Designing a minibinder against DNA topoisomerase IV

The target is DNA topoisomerase IV from Cytophagales, possibly a single domain of it.

Target sequence: MLYLLSLILIGYTSFSTNTCQSIKSGTFKTVSHIEGAAPITTIIERVGDIQYERSEQLGAAYKFKVEWINDCTYTLTWLETIKDENNFGYPEEMVLTIEVLEVNADYYIQSASSNLFDDKIEGRVEIIK

Starting binder sequence: MKIKLYVDDELGSAIVIGVVLKILGDNPKLSKEEAVKKAENILNEAYKEMYKALLKRYEEYKKKQQ

This is the structural model for those sequences.
Amino acid sequence: MLYLLSLILIGYTSFSTNTCQSIKSGTFKTVSHIEGAAPITTIIERVGDIQYERSEQLGAAYKFKVEWINDCTYTLTWLETIKDENNFGYPEEMVLTIEVLEVNADYYIQSASSNLFDDKIEGRVEIIK
Amino acid sequence: MKIKLYVDDELGSAIVIGVVLKILGDNPKLSKEEAVKKAENILNEAYKEMYKALLKRYEEYKKKQQ
């Protein structure tokens, strides 16, 4: 009896592939939609405690430090401006807290917050395979 | 309730979030509506410059084929 229950539990946990663990590293793509502006595509590469982001439309590329607070929440802090062709600048003192709200095979939904703004910003991030 | 910087603000990029906040923070005397409009114009100008650069590279490629 106990062995059957253990096998069932192992089986169910083995089928759970869409979790926050699955997106702790990889390549991702997101399109930022801002009314009144053209859509902005960003390629994201997360490896260990480093996240690279680049956007051709903005002429920008950045390196961020990733620190996981719990299984589904991490912070992003600026480490390096690789490219800023349009001289936008970036608030280097900002710490973004990213909470992963949903994960599936094709994308994840995140909520971004920081002490620099009052509310949360939601985003959809595509998983590249 | 998420903050609405724009009517349709779905932002999944730390670059875009940071750039928008930098623009808003550099213009503290503007109303929220004025600052958002300024950010839209700045981002659209960067997009136009990228498009011009792509056209220039395409024209140079065509010259090479002649």

Nothing here has been tested at the bench, and all structures and outcomes are computed predictions.

Round 1. Q: What happens when binder lysine 2, in the N-terminal loop, is changed to isoleucine? A: The mutation is predicted to be neutral. Lys2 has no lasting contact with the target, while Ile2 rests against target Asp118. A hydrocarbon side chain offers little to a carboxylate, which may be why the new contact brings no advantage. The starting design remains the current lead.

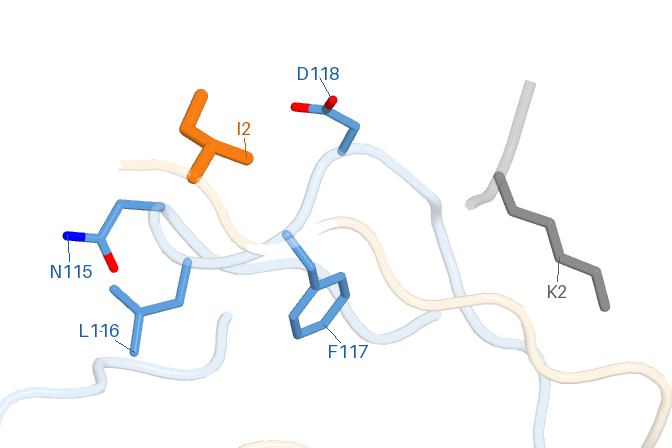
Lysine 2 to isoleucine near target Phe117 and Asp118, with the old binder overlaid on the new pose, the old side chain gray, the new one orange and target residues blue. Here and below, any dashes link polar atoms that lie close in one sampled model; the description keeps to bonds found in a majority of the models.

Round 2. Q: What about the very first binder residue, methionine 1 to arginine? A: The two designs are level by the score. Neither side chain holds on to the target, so the added positive charge apparently finds no steady partner. The mutation is not kept.

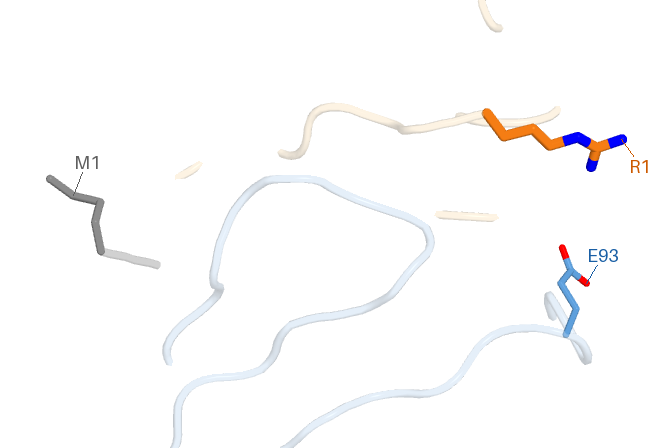
Methionine 1 to arginine with target Glu93, the old binder overlaid on the new pose.

Round 3. Q: How does a charge reversal in the binder's third helix fare, lysine 52 to glutamate? A: It outperforms the current lead in silico by a wide margin and takes its place. Neither Lys52 nor Glu52 makes steady contact with the target, so no direct interaction explains this. Elsewhere, binder Ile3 gains a backbone-to-backbone hydrogen bond with target Asp118, and binder Leu5 packs against and hydrogen-bonds to target Asp119. Some packing on target Gly36, Ile40 and Phe88 is lost. An indirect effect on the binder's fold or placement is plausible.

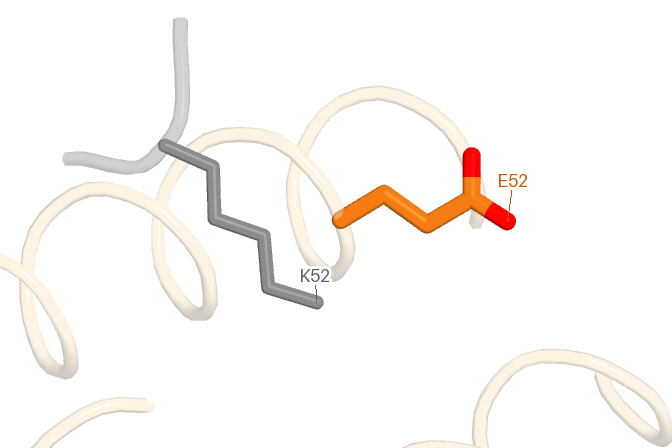
Lysine 52 to glutamate, the old binder overlaid on the new pose, with no target residue near enough to draw.

Round 4. Q: What follows from isoleucine 15 to proline, near the start of the binder's first helix? A: This is predicted to be severely deleterious. Ile15 packs against target Glu53, Arg54, Ala60 and Tyr62, and its backbone hydrogen-bonds to Glu53. With Pro15, no reliable bound arrangement emerges. Proline lacks a backbone NH and reaches less far, so it probably sacrifices both the hydrogen bond and the fit. Ile15 stays.

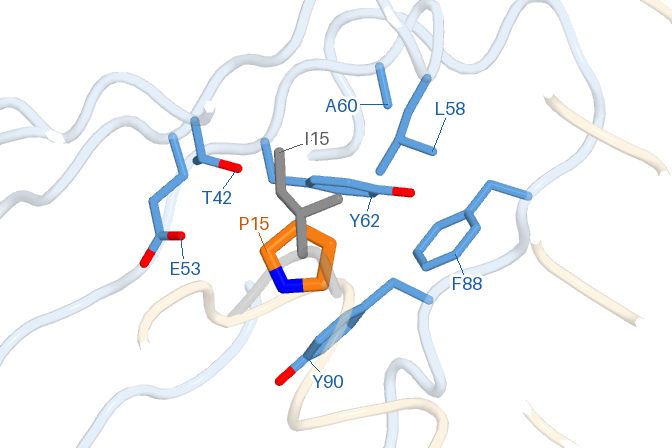
Isoleucine 15 to proline, with target Glu53, Ala60 and Tyr62.

Round 5. Q: And one turn along that helix, glycine 18 to leucine? A: The variant is superior by the score and becomes the current lead. Gly18 only grazes target Tyr90, Pro91 and Met94, whereas Leu18 packs against target Tyr62 and Tyr90. Binder Ile15 also reaches target Ser55, though hydrogen bonds to target Glu53 and Tyr90 disappear from binder Ser13 and Ala14, respectively. A sizeable side chain probably fills space beside the aromatic rings, and replacing flexible glycine may also steady the helix.

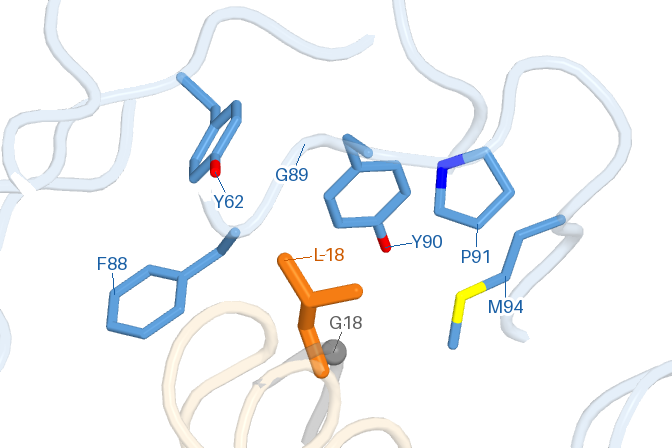
Glycine 18 to leucine, with target Tyr62, Tyr90, Pro91 and Met94.

Round 6. Q: What is the effect of methionine 50 to histidine, in the binder's third helix? A: The design underperforms badly in silico. Met50 lies against target Ile34 and Leu58, while the His50 variant cannot be placed on the target with confidence. A flexible, nonpolar chain suits those two aliphatic residues, and a rigid, polar ring likely does not. Met50 is retained.

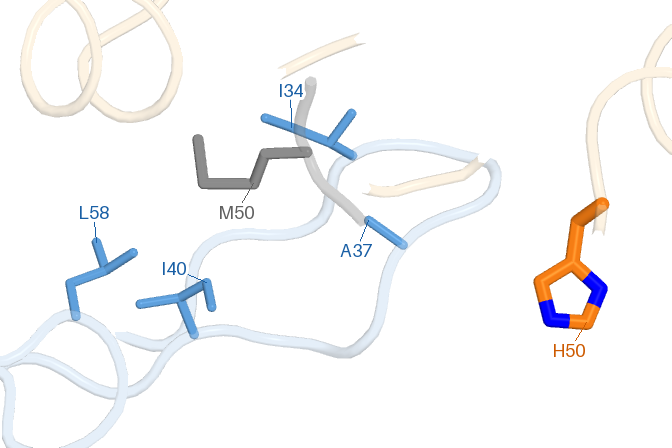
Methionine 50 to histidine by target Ile34 and Leu58, the variant overlaid on the earlier design's pose.

Round 7. Q: What does binder leucine 18 to arginine do? A: The predicted effect is neutral. Leu18 packs on target Tyr62 and Tyr90. Arg18 keeps Tyr90, exchanges Tyr62 for Pro91, and hydrogen-bonds to the backbone of target Phe88 and Gly89. Its long stem can apparently stand in for leucine while its charged tip finds polar partners. The current lead keeps Leu18.

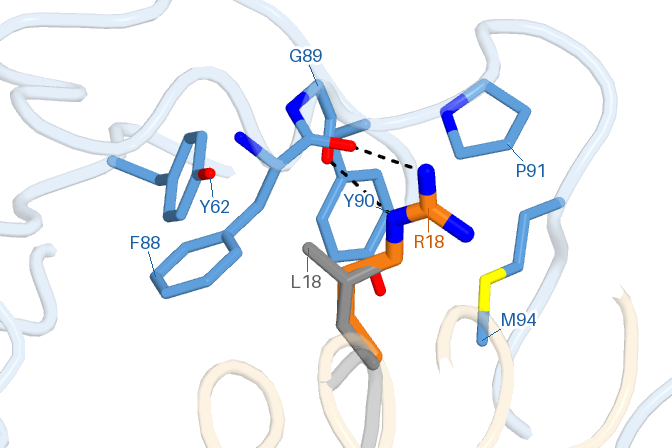
Leucine 18 to arginine, with target Phe88, Gly89, Tyr90 and Pro91.

Round 8. Q: How does the binder respond to leucine 5 to aspartate in the N-terminal loop, asparagine 27 to leucine in the first helix and arginine 57 to glutamine in the third? A: Together they are predicted to be beneficial, and all three enter the current lead. Asp5 gives up Leu5's contacts with target Phe117 and Asp119. Residue 27 has no steady target contact in either form, and Gln57, like Arg57, only brushes target Glu35. The binder's N-terminus rearranges, with Met1 hydrogen-bonding to target Asp118 and Lys2 moving from target Asn115, Leu116 and Phe117 to Asp119. That shift may help, but no single mutation can be credited.

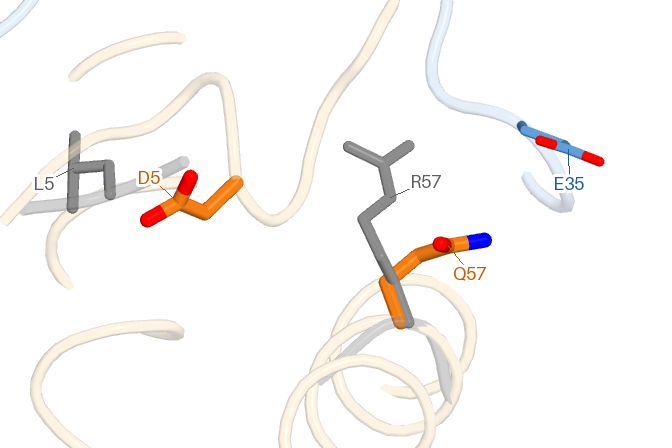
Leucine 5 to aspartate and arginine 57 to glutamine with target Glu35, the old binder overlaid on the new pose.

Round 9. Q: What comes of isoleucine 17 to histidine, leucine 18 to phenylalanine and leucine 21 to isoleucine, all in the binder's first helix? A: The combination is far inferior by the score and is discarded. In the current lead, Ile17 meets target Phe117, Leu18 meets Tyr62, Tyr90 and Pro91, and Leu21 meets Met94 and Phe117. The variant has no trustworthy docking position. A polar histidine could disturb this hydrophobic cluster, as could the altered shapes, but this round cannot separate them.

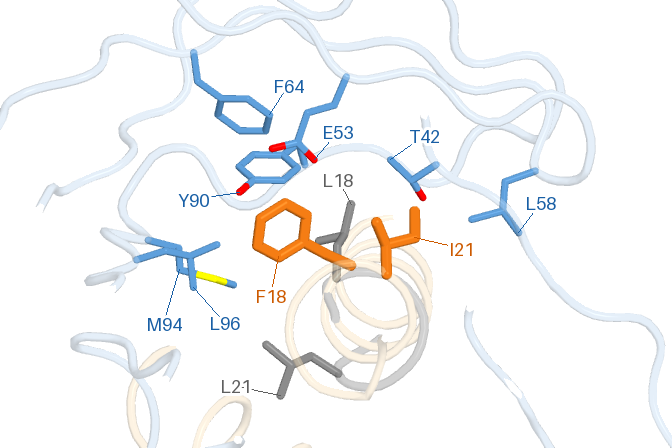
Leucine 18 to phenylalanine and leucine 21 to isoleucine, with target Tyr90, Met94 and Leu96.

Round 10. Q: What happens with glutamate 49 to glutamine, in the binder's third helix? A: In silico it matches the current lead, which stands. Both residues pack on target Ala37 and hydrogen-bond to the backbone of Ala38. An amide of similar size can make the same contacts as the carboxylate, so the charge seems dispensable here.

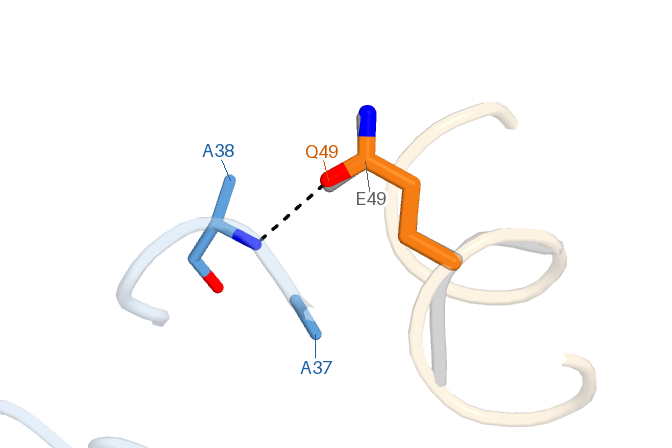
Glutamate 49 to glutamine, with target Ala37 and Ala38.

Round 11. Q: How does binder leucine 18 to phenylalanine fare alone? A: It is predicted to be neutral and is not adopted. Phe18 keeps Leu18's contacts with target Tyr90 and Pro91, leaves Tyr62, and spreads onto Phe88, Gly89 and Met94. Meanwhile, binder Leu21 loses target Met94 and binder Lys22 loses its hydrogen bond to target Gly89, so gains and losses may cancel. Phe18 by itself therefore does not explain round 9.

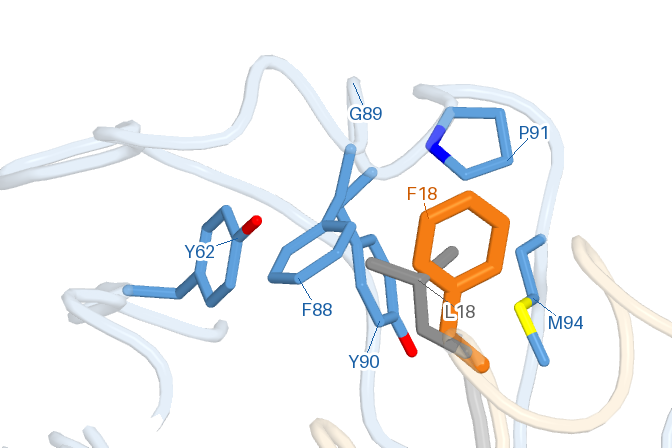
Leucine 18 to phenylalanine, with target Phe88, Tyr90, Pro91 and Met94.

Round 12. Q: What about the same ring next door, binder isoleucine 17 to phenylalanine? A: The score barely moves, and Ile17 stays. Ile17 packs on target Phe117, while Phe17 also reaches Leu96, Ala112 and Ile121, and binder Leu18 slips off target Pro91. This hydrophobic patch seems to have room for an aromatic ring, but touching more of it does not improve the prediction.

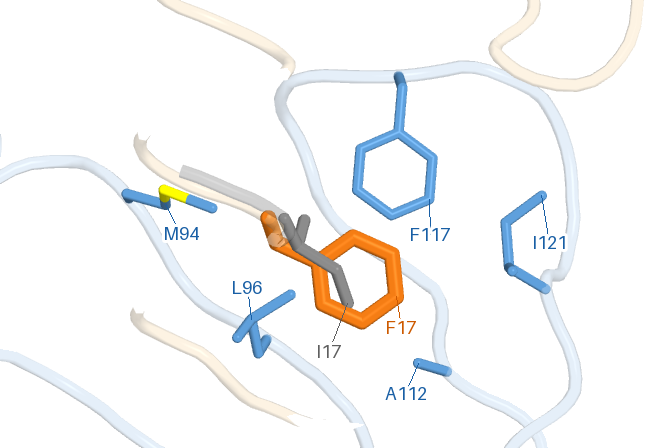
Isoleucine 17 to phenylalanine, with target Leu96, Ala112, Phe117 and Ile121.

Round 13. Q: What results from glutamate 10 to aspartate and leucine 11 to alanine in the binder's loop, with valine 16 to isoleucine in its first helix? A: The variant underperforms in silico and is set aside. Asp10 leaves the like-charged target Glu122, which Glu10 sits against, and hydrogen-bonds to target Ser32 and His33. Ile16 keeps Val16's packing on target Ser32 and Ile40. Ala11, however, loses Leu11's packing on target Ile34 and Ile121 and its backbone pairing with Glu122. Binder Met1 also lets go of target Asp118. Removing the leucine is a plausible cause, though it is not tested alone.

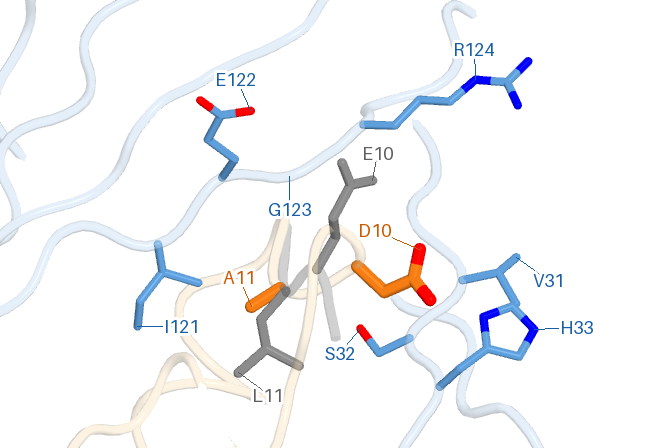
Glutamate 10 to aspartate and leucine 11 to alanine, with target Ser32, His33, Ile121 and Glu122.

Round 14. Q: What does lysine 4 to aspartate do in the binder's N-terminal loop? A: This mutation is predicted to be deleterious. Lys4 packs on target Asp119 and Ile121, and its backbone hydrogen-bonds to Asp119. Asp4 keeps that bond and the packing on Asp119, but loses Ile121 and sets one negative charge beside another. Repulsion and shorter reach probably both count against it, and Lys4 remains.

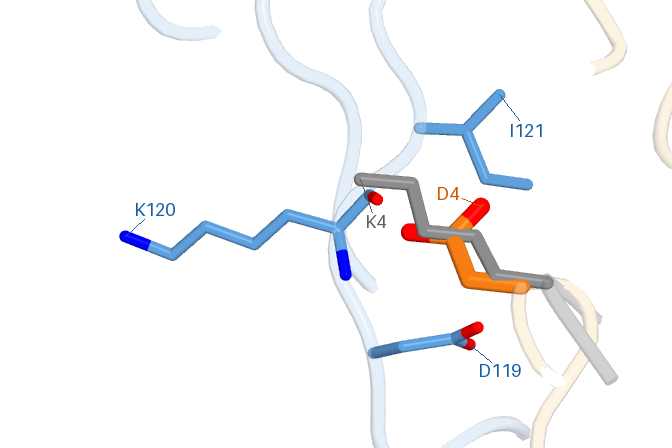
Lysine 4 to aspartate, with target Asp119, Lys120 and Ile121.

Round 15. Q: And valine 7 to isoleucine, further along the same binder loop? A: It is neither superior nor inferior by the score. Val7 has no steady target contact, and Ile7 just skims target Ile34, which binder Met50 no longer packs against. One extra carbon at the fringe of the interface seems to add little, so Val7 is kept.

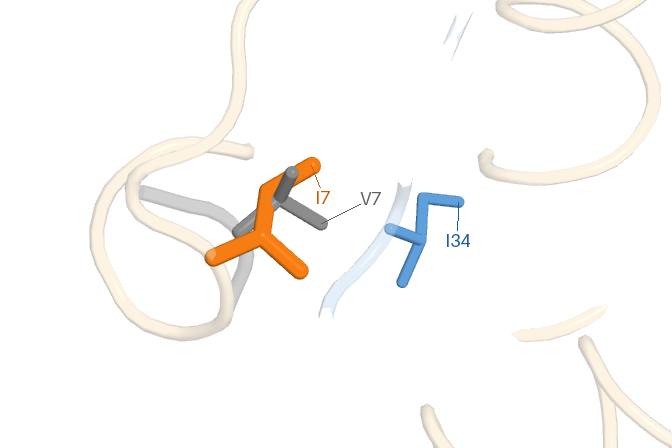
Valine 7 to isoleucine, with target Ile34.

Round 16. Q: What follows from methionine 1 to asparagine, glutamate 10 to serine and serine 13 to tyrosine, all ahead of the binder's first helix? A: The set is predicted to be strongly deleterious and is dropped. Asn1 loses Met1's backbone bonds to target Asp118, and Ser10 only grazes target Glu122, where Glu10 packs. Tyr13 abandons Ser13's hydrogen bond and packing with target Thr42, packs on Ile44, Glu53 and Gln110, and hydrogen-bonds to Arg46, Tyr74 and Gln110. Binder Asp9 and Leu11 lose their bonds to the backbone of target Glu35 and Glu122, respectively. The bulky ring may displace the loop, although the other mutations could contribute.

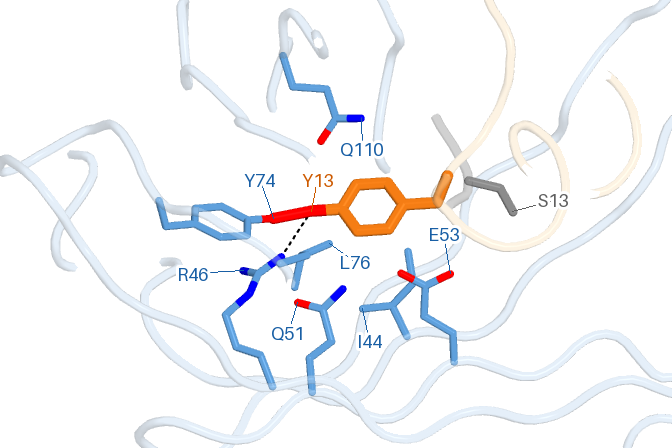
Serine 13 to tyrosine, with target Ile44, Arg46, Glu53, Tyr74 and Gln110.

Round 17. Q: How do isoleucine 15 to leucine and isoleucine 17 to threonine in the binder's first helix fare with alanine 53 to histidine in its third? A: They are inferior by the score, leaving the current lead in place. Leu15 preserves Ile15's contacts and adds target Thr42. Thr17 trades target Phe117 for Leu96. Where Ala53 rests on target Gly36, His53 packs on Ile34 and Glu35 and hydrogen-bonds to the Glu35 backbone. Binder Lys22 loses its bonds to target Phe88 and Gly89. A small polar threonine may suit the hydrophobic patch poorly, but its effect is not isolated.

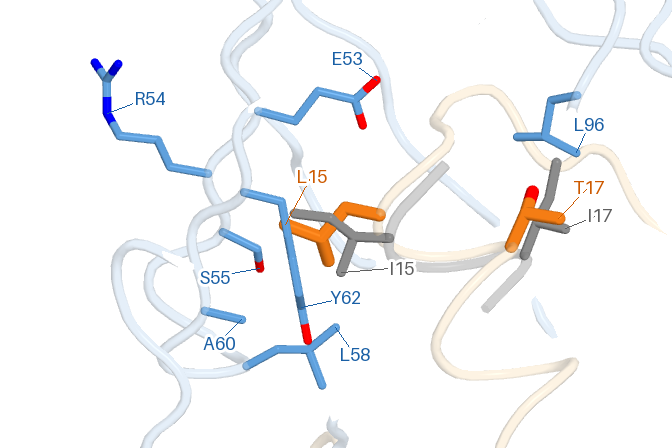
Isoleucine 15 to leucine and isoleucine 17 to threonine, with target Glu53, Tyr62 and Leu96.

The best design overall comes from round 8 and far outperforms the start in silico, with a confidently predicted interface. It carries leucine 5 to aspartate, glycine 18 to leucine, asparagine 27 to leucine, lysine 52 to glutamate and arginine 57 to glutamine.

Final binder sequence: MKIKDYVDDELGSAIVILVVLKILGDLPKLSKEEAVKKAENILNEAYKEMYEALLKQYEEYKKKQQ

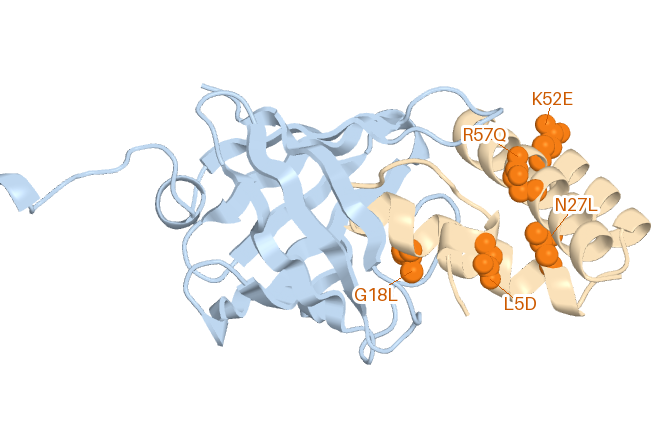
The final complex, with the target pale blue, the binder pale orange and the side chains that differ from the start as orange spheres.

The predictions favor a binder whose first helix presents a largely hydrophobic face. Binder Ile15 sits by target Ala60 and Tyr62, with its backbone bonded to Glu53. Position 17 takes isoleucine or phenylalanine against target Phe117, alongside binder Leu21. Position 18 does better with a substantial side chain against target Tyr90, and leucine, arginine and phenylalanine serve about equally.

In the preceding loop, the favored designs keep binder Lys4 by target Asp119, Leu11 against target Ile34 and Ile121, and a small Ser13 at target Thr42, with backbone bonds to target Asp118, Asp119 and Glu122. In the third helix, they keep a flexible, nonpolar Met50 against target Ile34 and Leu58, accept glutamate or glutamine at position 49, and strongly prefer glutamate to lysine at position 52, away from the interface.

The predictions argue against proline at binder position 15, glycine at 18, histidine at 50 and aspartate at 4. Polar residues at 17, alanine at 11 and tyrosine at 13 also call for caution, though each appears only in combination with other mutations.